# Minibinder mutations against a gammaproteobacterial lipoprotein

The target was a lipoprotein from Gammaproteobacteria, possibly a single domain of it.

Target sequence: MRPLTRLVPLALLLLAGCAGPLPQPDPQMAWVELRSAPANTLLAERLDGERLSDGRYFQVTPGRHVLEVRFQYELYGGSGGGGGGFGEPVQINCYQQVVYDGFEAGRRYRLEVRPQLRRALALLSDERGEVVARSNFQTSRCPPY

Starting binder sequence: SLKALEEFQYLDFKYSDEYGRLSKEGFEELKEEIKKEFTKEEKKEIKEFFHKDFGFSKSFLNELLQ

All structures and binding outcomes here were computed predictions, and none came from an assay.

## Helix 4, helix 1 and the loops

The first design carried p.Ser59Glu, in binder helix 4, where serine had no steady contact with the target. Binding was predicted to be essentially unchanged, so the starting sequence remained the reference, the best design so far. Glutamate also found no partner, suggesting that the position lay outside the interface.

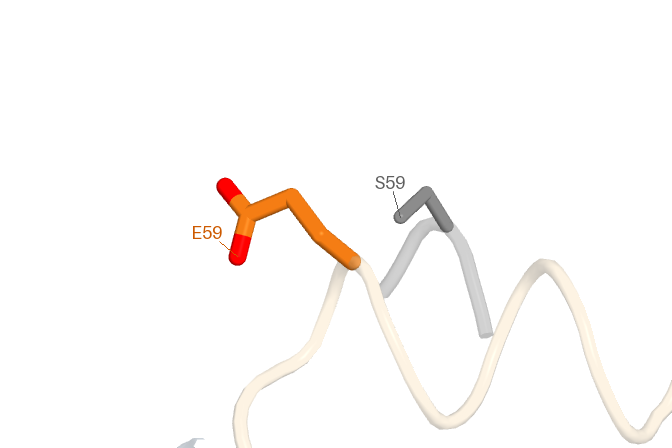
Close-up of p.Ser59Glu, with the old side chain gray and the new one orange; target residues, blue in these close-ups, are too distant to appear here. The close-ups each come from a single predicted structure, whose polar contacts are dashed; the text follows the consensus of the predictions, so the two can differ.

The mutation p.Phe13Asp replaced a ring in helix 1 that lay against target Arg114, Leu121 and Leu123. It was predicted to impair binding and was dropped. The binder could not be placed with confidence, probably because a short, charged aspartate could not cover the two leucines as the ring had.

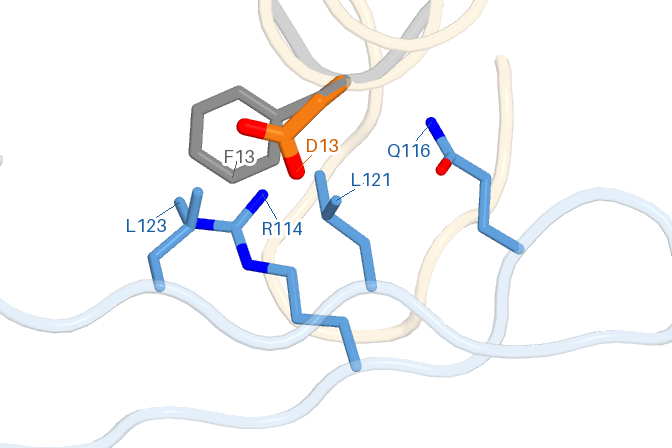
The p.Phe13Asp variant overlaid on the reference pose, with target Arg114, Gln116, Leu121 and Leu123.

Next came p.Tyr10Glu + p.Asp17Trp + p.Phe56Trp. Binder Tyr10, in helix 1, had rested on target Arg134; in the loops, Asp17 had grazed target Arg114 and Phe56 had packed against target Leu117. The set was predicted to impair binding and was discarded. No reliable pose emerged. Losing one ring or enlarging another could have disturbed the packing, but no single mutation could be blamed.

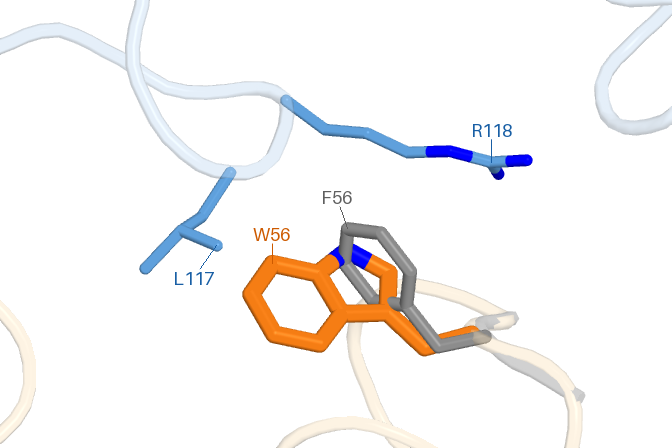
The p.Phe56Trp mutation overlaid on the reference pose, with target Leu117 and Arg118.

In p.Glu6Val, the outgoing helix 1 glutamate had leaned on target Asn136. This design was predicted to improve binding and became the reference. Valine only brushed target Asn136 and Phe137, while binder Gly55 gained a backbone hydrogen bond to target Arg118. A small shift of the whole binder may have helped, since the valine's own contacts explained little.

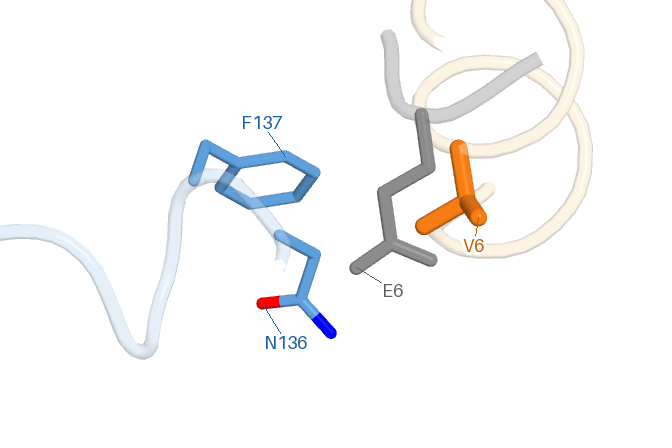
Close-up of p.Glu6Val with target Asn136 and Phe137.

## The loop facing target Ala37

Binder Glu18 sat against target Ala37 in the loop after helix 1, and p.Glu18Pro exchanged it for proline. The prediction was for impaired binding, and the reference stayed. The pose became uncertain. Proline restricts the backbone and removes a charge, and either change might have unsettled the loop in this background.

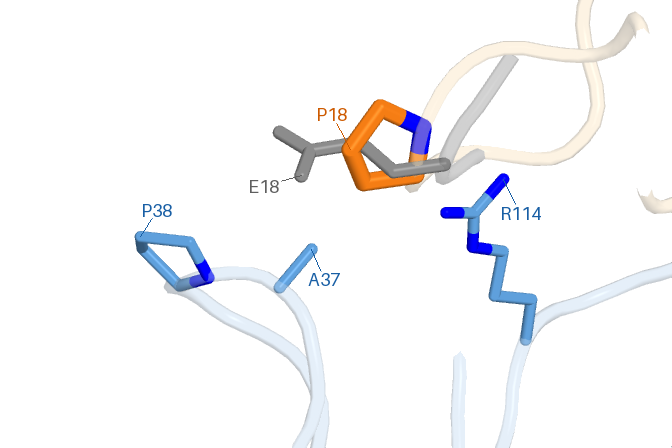
Close-up of p.Glu18Pro with target Ala37, Pro38 and Arg114.

Next door, p.Tyr19Asp removed a tyrosine that packed on target Ala37 and hydrogen-bonded to the backbone of target Pro38. Binding was predicted to be greatly impaired, and the mutation was set aside. No dependable pose remained, suggesting that this reference relied on the tyrosine to hold the loop against the target.

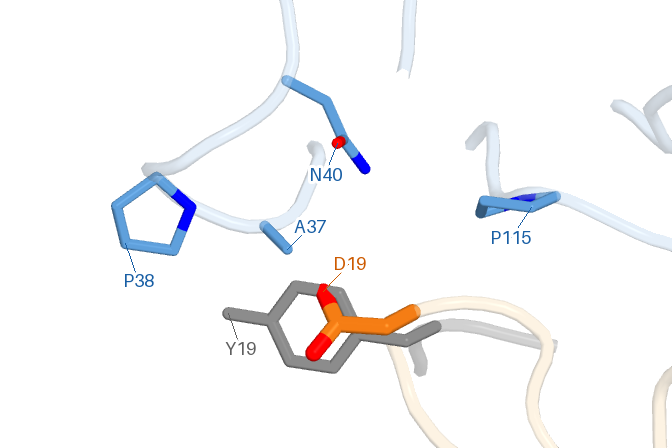
Close-up of p.Tyr19Asp with target Ala37, Pro38, Asn40 and Pro115.

The design p.Glu18Ile + p.Tyr19Gly + p.Asp53Phe changed both loop residues touching target Ala37, along with a helix 3 aspartate that just reached target Arg119. It was predicted to impair binding severely and was not kept. Its placement was again uncertain. Loss of binder Tyr19 was a plausible cause, given the previous design, though the other mutations could have contributed.

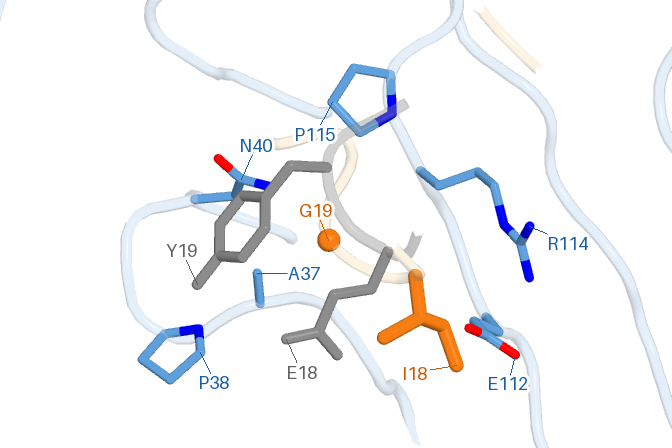
Close-up of p.Tyr19Gly + p.Glu18Ile with target Ala37, Pro38, Asn40, Glu112, Arg114 and Pro115.

## Helices 1 and 3 and their adjoining loops

In p.Leu5Val + p.Asp53Glu + p.Gly55Asn, the original helix 1 leucine had packed on target Phe137, the aspartate had skimmed target Arg119, and the loop glycine had made the backbone hydrogen bond to target Arg118. Predicted binding hardly moved, and the reference stood. Binder Val5 still met target Phe137, and Val6 settled against target Asn136. Binder Glu53 had no stable partner, and Asn55 only grazed target Arg118. The smaller hydrophobic residue apparently sufficed at position 5, and the glycine's bond seemed dispensable.

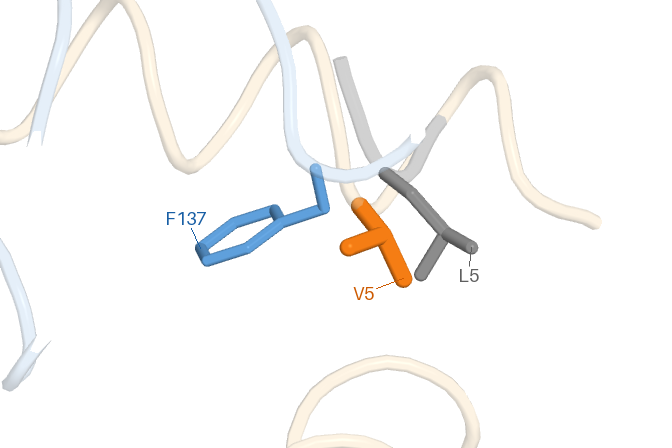
Close-up of p.Leu5Val with target Phe137.

The mutation p.Asp12Tyr replaced a helix 1 aspartate that hydrogen-bonded to target Gln116 and touched target Leu117. It was predicted to improve binding greatly, and the design became the reference. Tyrosine packed on target Gln116, and the interface adjusted around it. Binder Val6 met target Phe137, Gln9 bonded to the backbone of target Ala120, and Phe13 reached target Glu112. Binder Phe50 left target Leu117, while Phe54 and Gly55 lost their backbone bonds to target Arg118. A broad ring probably suited this surface better than a carboxylate, which is costly to strip of water, and may have seated helix 1 more firmly.

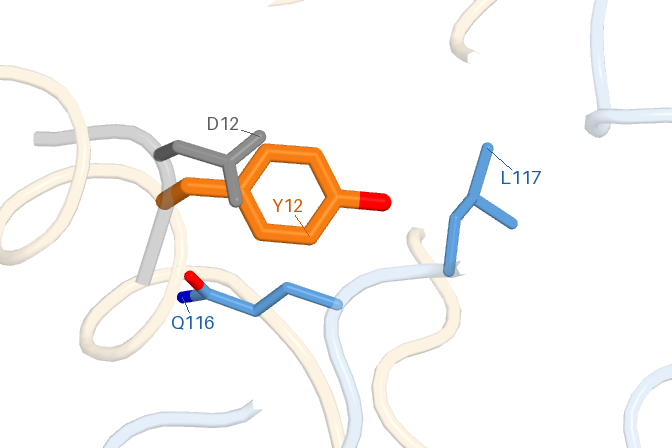
Close-up of p.Asp12Tyr with target Gln116 and Leu117.

The next design combined p.Val6Glu + p.Glu18Pro + p.Tyr19Asp. Binder Val6 had been against target Phe137, Glu18 against target Ala37, and Tyr19 against target Ala37 and Ala39. The combination was predicted to improve binding, and all three mutations entered the reference.

The restored binder Glu6 packed on target Phe137 and made a backbone hydrogen bond with target Arg134. Binder Pro18 kept the contact with target Ala37, while Asp19 lightly touched target Ala37, Asn40 and Pro115. Elsewhere, binder Gln9 gained target Phe137, Phe56 gained target Gln116, and Leu2 lost target Gln138. Each loop mutation had been predicted to impair binding on its own, before Tyr12 was present, so a better-seated helix may have reduced dependence on the loop. The gain could not be assigned to any one mutation.

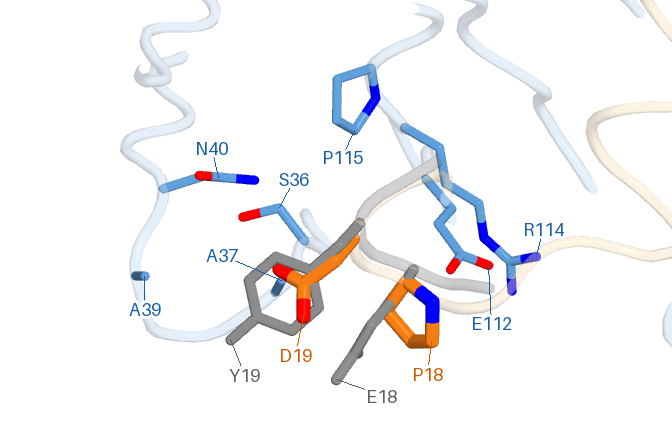
Close-up of p.Glu18Pro + p.Tyr19Asp with target Ser36, Ala37, Ala39, Asn40, Glu112, Arg114 and Pro115.

With p.Asp17Asn, a loop residue that had scarcely touched target Arg114 lost its charge. No appreciable change in binding was predicted, and aspartate was retained. Asparagine made the same glancing contact, so the charge probably contributed little.

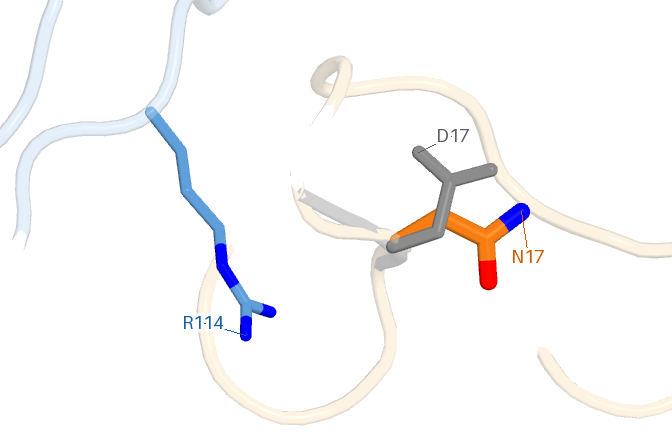
Close-up of p.Asp17Asn with target Arg114.

The charge reversal p.Asp19Arg altered a residue in faint contact with target Ala37, Asn40 and Pro115. Binding was predicted to stay about level, leaving the reference in place. Arginine skimmed target Ala37, Ala39 and Pro115, while binder Glu6 and Gln9 took over from Tyr10 at target Arg134. Tolerance of either charge suggested that position 19 had become peripheral.

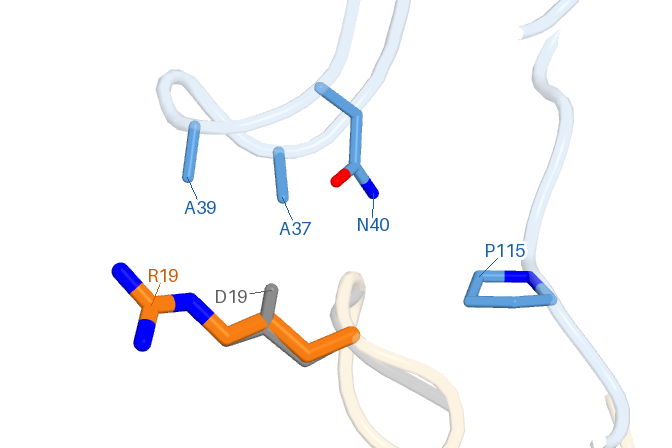
Close-up of p.Asp19Arg with target Ala37, Ala39, Asn40 and Pro115.

By this stage binder Asp53 formed a salt bridge with target Arg119, and p.Asp53Glu lengthened its side chain. This was predicted to leave binding much as it was and was not adopted. Glutamate kept the bridge, presumably because the flexible arginine could accommodate either length.

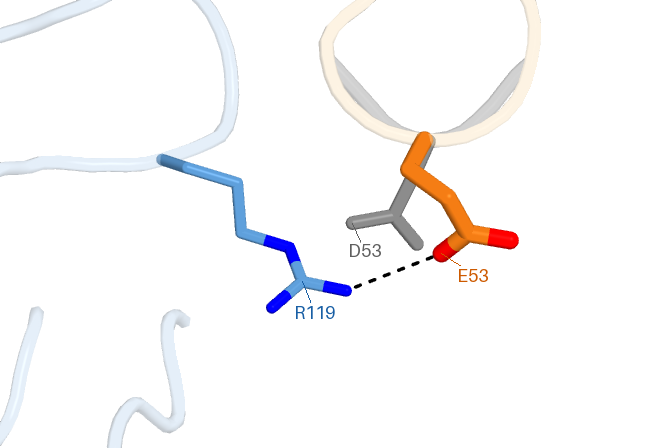
Close-up of p.Asp53Glu with target Arg119.

## The surface around target Gln116 and Phe137

The mutation p.Glu6Arg replaced the glutamate that packed on target Phe137 and shared a backbone hydrogen bond with target Arg134. Binding was predicted neither to improve nor to suffer, and glutamate stayed. Arginine hydrogen-bonded to target Asn136 and Gln138 and still lay on Phe137. Binder Leu2 regained target Gln138, while Gln9 lost target Phe137. These exchanges appeared to cancel out.

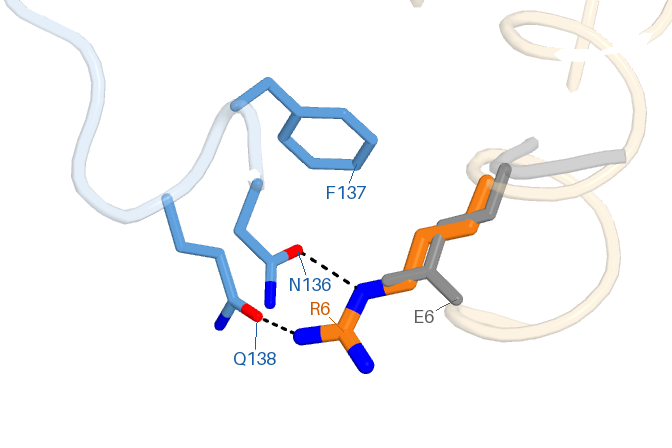
Close-up of p.Glu6Arg with target Asn136, Phe137 and Gln138.

In p.Gln9Glu, the original helix 1 glutamine had made side-chain and backbone hydrogen bonds with target Gln116 and packed on target Gln116, Leu121 and Phe137. Predicted binding was similar, so the reference held. Glutamate kept the backbone bond and the packing on target Leu121 and Phe137, and formed a salt bridge with target Arg134, against which binder Glu6 now packed in place of Tyr10. The bridge may have offset the lost contacts with target Gln116.

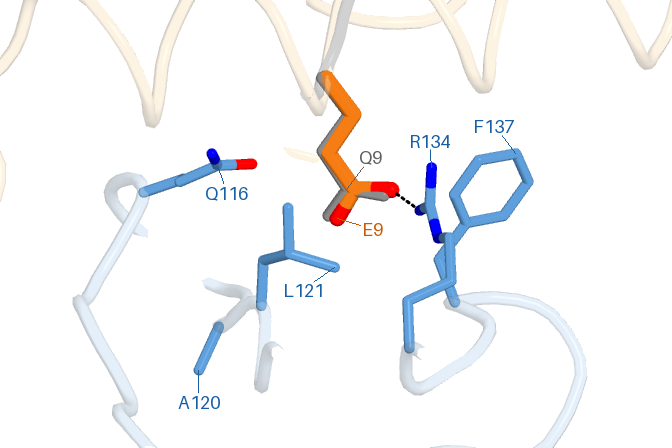
Close-up of p.Gln9Glu with target Gln116, Ala120, Leu121, Arg134 and Phe137.

The design p.Tyr12Phe removed the hydroxyl from the ring lying on target Gln116. It was predicted to make little difference to binding, and tyrosine was kept. Phenylalanine packed on the same residue, and binder Glu6 and Gln9 replaced Tyr10 at target Arg134. The ring, rather than its hydroxyl, therefore seemed responsible for the earlier gain.

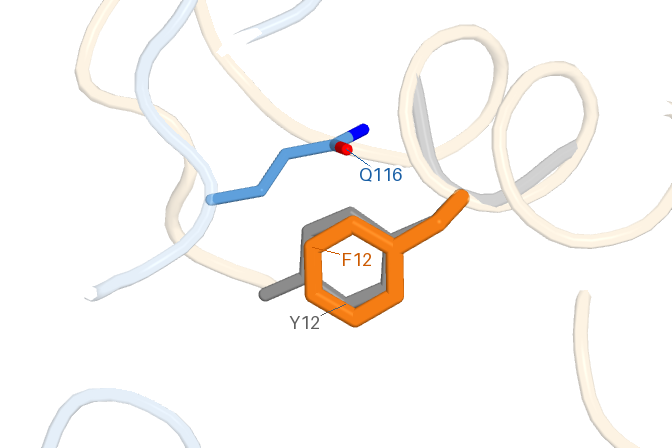
Close-up of p.Tyr12Phe with target Gln116.

In p.Pro18Asp + p.Phe49Ala + p.Phe54Leu, the proline had touched target Ala37, and both helix 3 phenylalanines had packed on target Phe137. Binder Phe54 had also contacted target Gln116 and Arg119 and bonded backbone to backbone with target Arg118. The set was predicted to impair binding and was dropped.

Binder Ala49 had no lasting target contact, and Leu54 kept its predecessor's contacts except target Gln116. Binder Glu6 moved from target Phe137 to Asn136, and Asp53 lost its bridge to target Arg119. Binder Asp18 stayed on target Ala37 and gained a salt bridge with target Arg35, and Lys52 gained a backbone bond to target Arg118. Thinner packing around target Phe137 probably outweighed those additions, although the mutations were not separated.

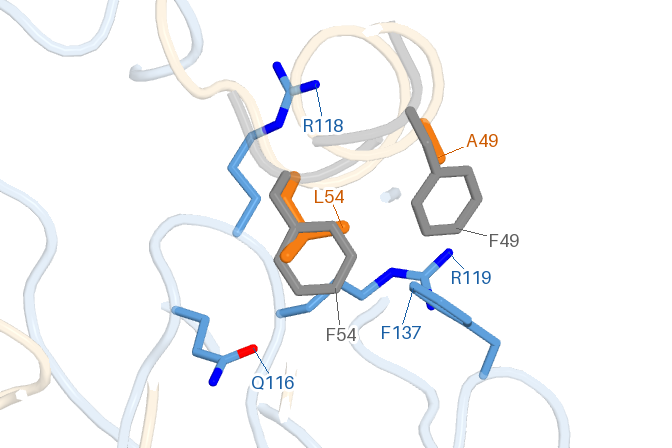
Close-up of p.Phe54Leu + p.Phe49Ala with target Gln116, Arg118, Arg119 and Phe137.

## The interface as a whole

The best design differed from the start by p.Asp12Tyr + p.Glu18Pro + p.Tyr19Asp. It was predicted to improve binding greatly over the starting sequence, with a confidently modelled interface.

Final binder sequence: SLKALEEFQYLYFKYSDPDGRLSKEGFEELKEEIKKEFTKEEKKEIKEFFHKDFGFSKSFLNELLQ

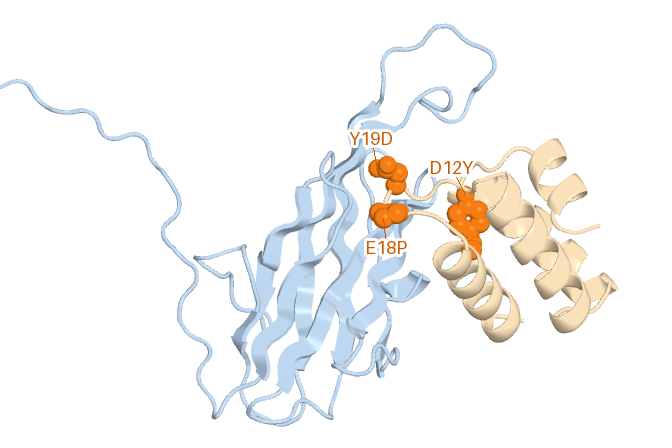
The whole final complex, with the target pale blue, the binder pale orange and the side chains that differ from the start shown as orange spheres.

The predictions favored aromatic side chains on binder helix 1: tyrosine or phenylalanine at position 12 against target Gln116, and Phe13 over target Arg114, Leu121 and Leu123. Aspartate was the poorer choice at both. Binder position 9 accepted glutamine or glutamate, each combining hydrogen bonding to target Gln116 with packing on target Leu121 and Phe137.

They also favored hydrophobic cover for target Phe137, supplied by binder Leu2, Leu5, Phe49 and Phe54. Shrinking the two phenylalanines looked unwise, as did altering binder Tyr10 and Phe56, though that evidence came only from combined mutations. Either acidic residue at binder position 53 paired with target Arg119.

Binder positions 6, 17, 19 and 59 tolerated charge changes in the backgrounds tested, and extra polar contacts alone brought no predicted gain. Changes to binder Glu18 and Tyr19 were disfavored in designs lacking a ring at position 12, so the predictions favored securing the aromatic packing of helix 1 before altering that loop.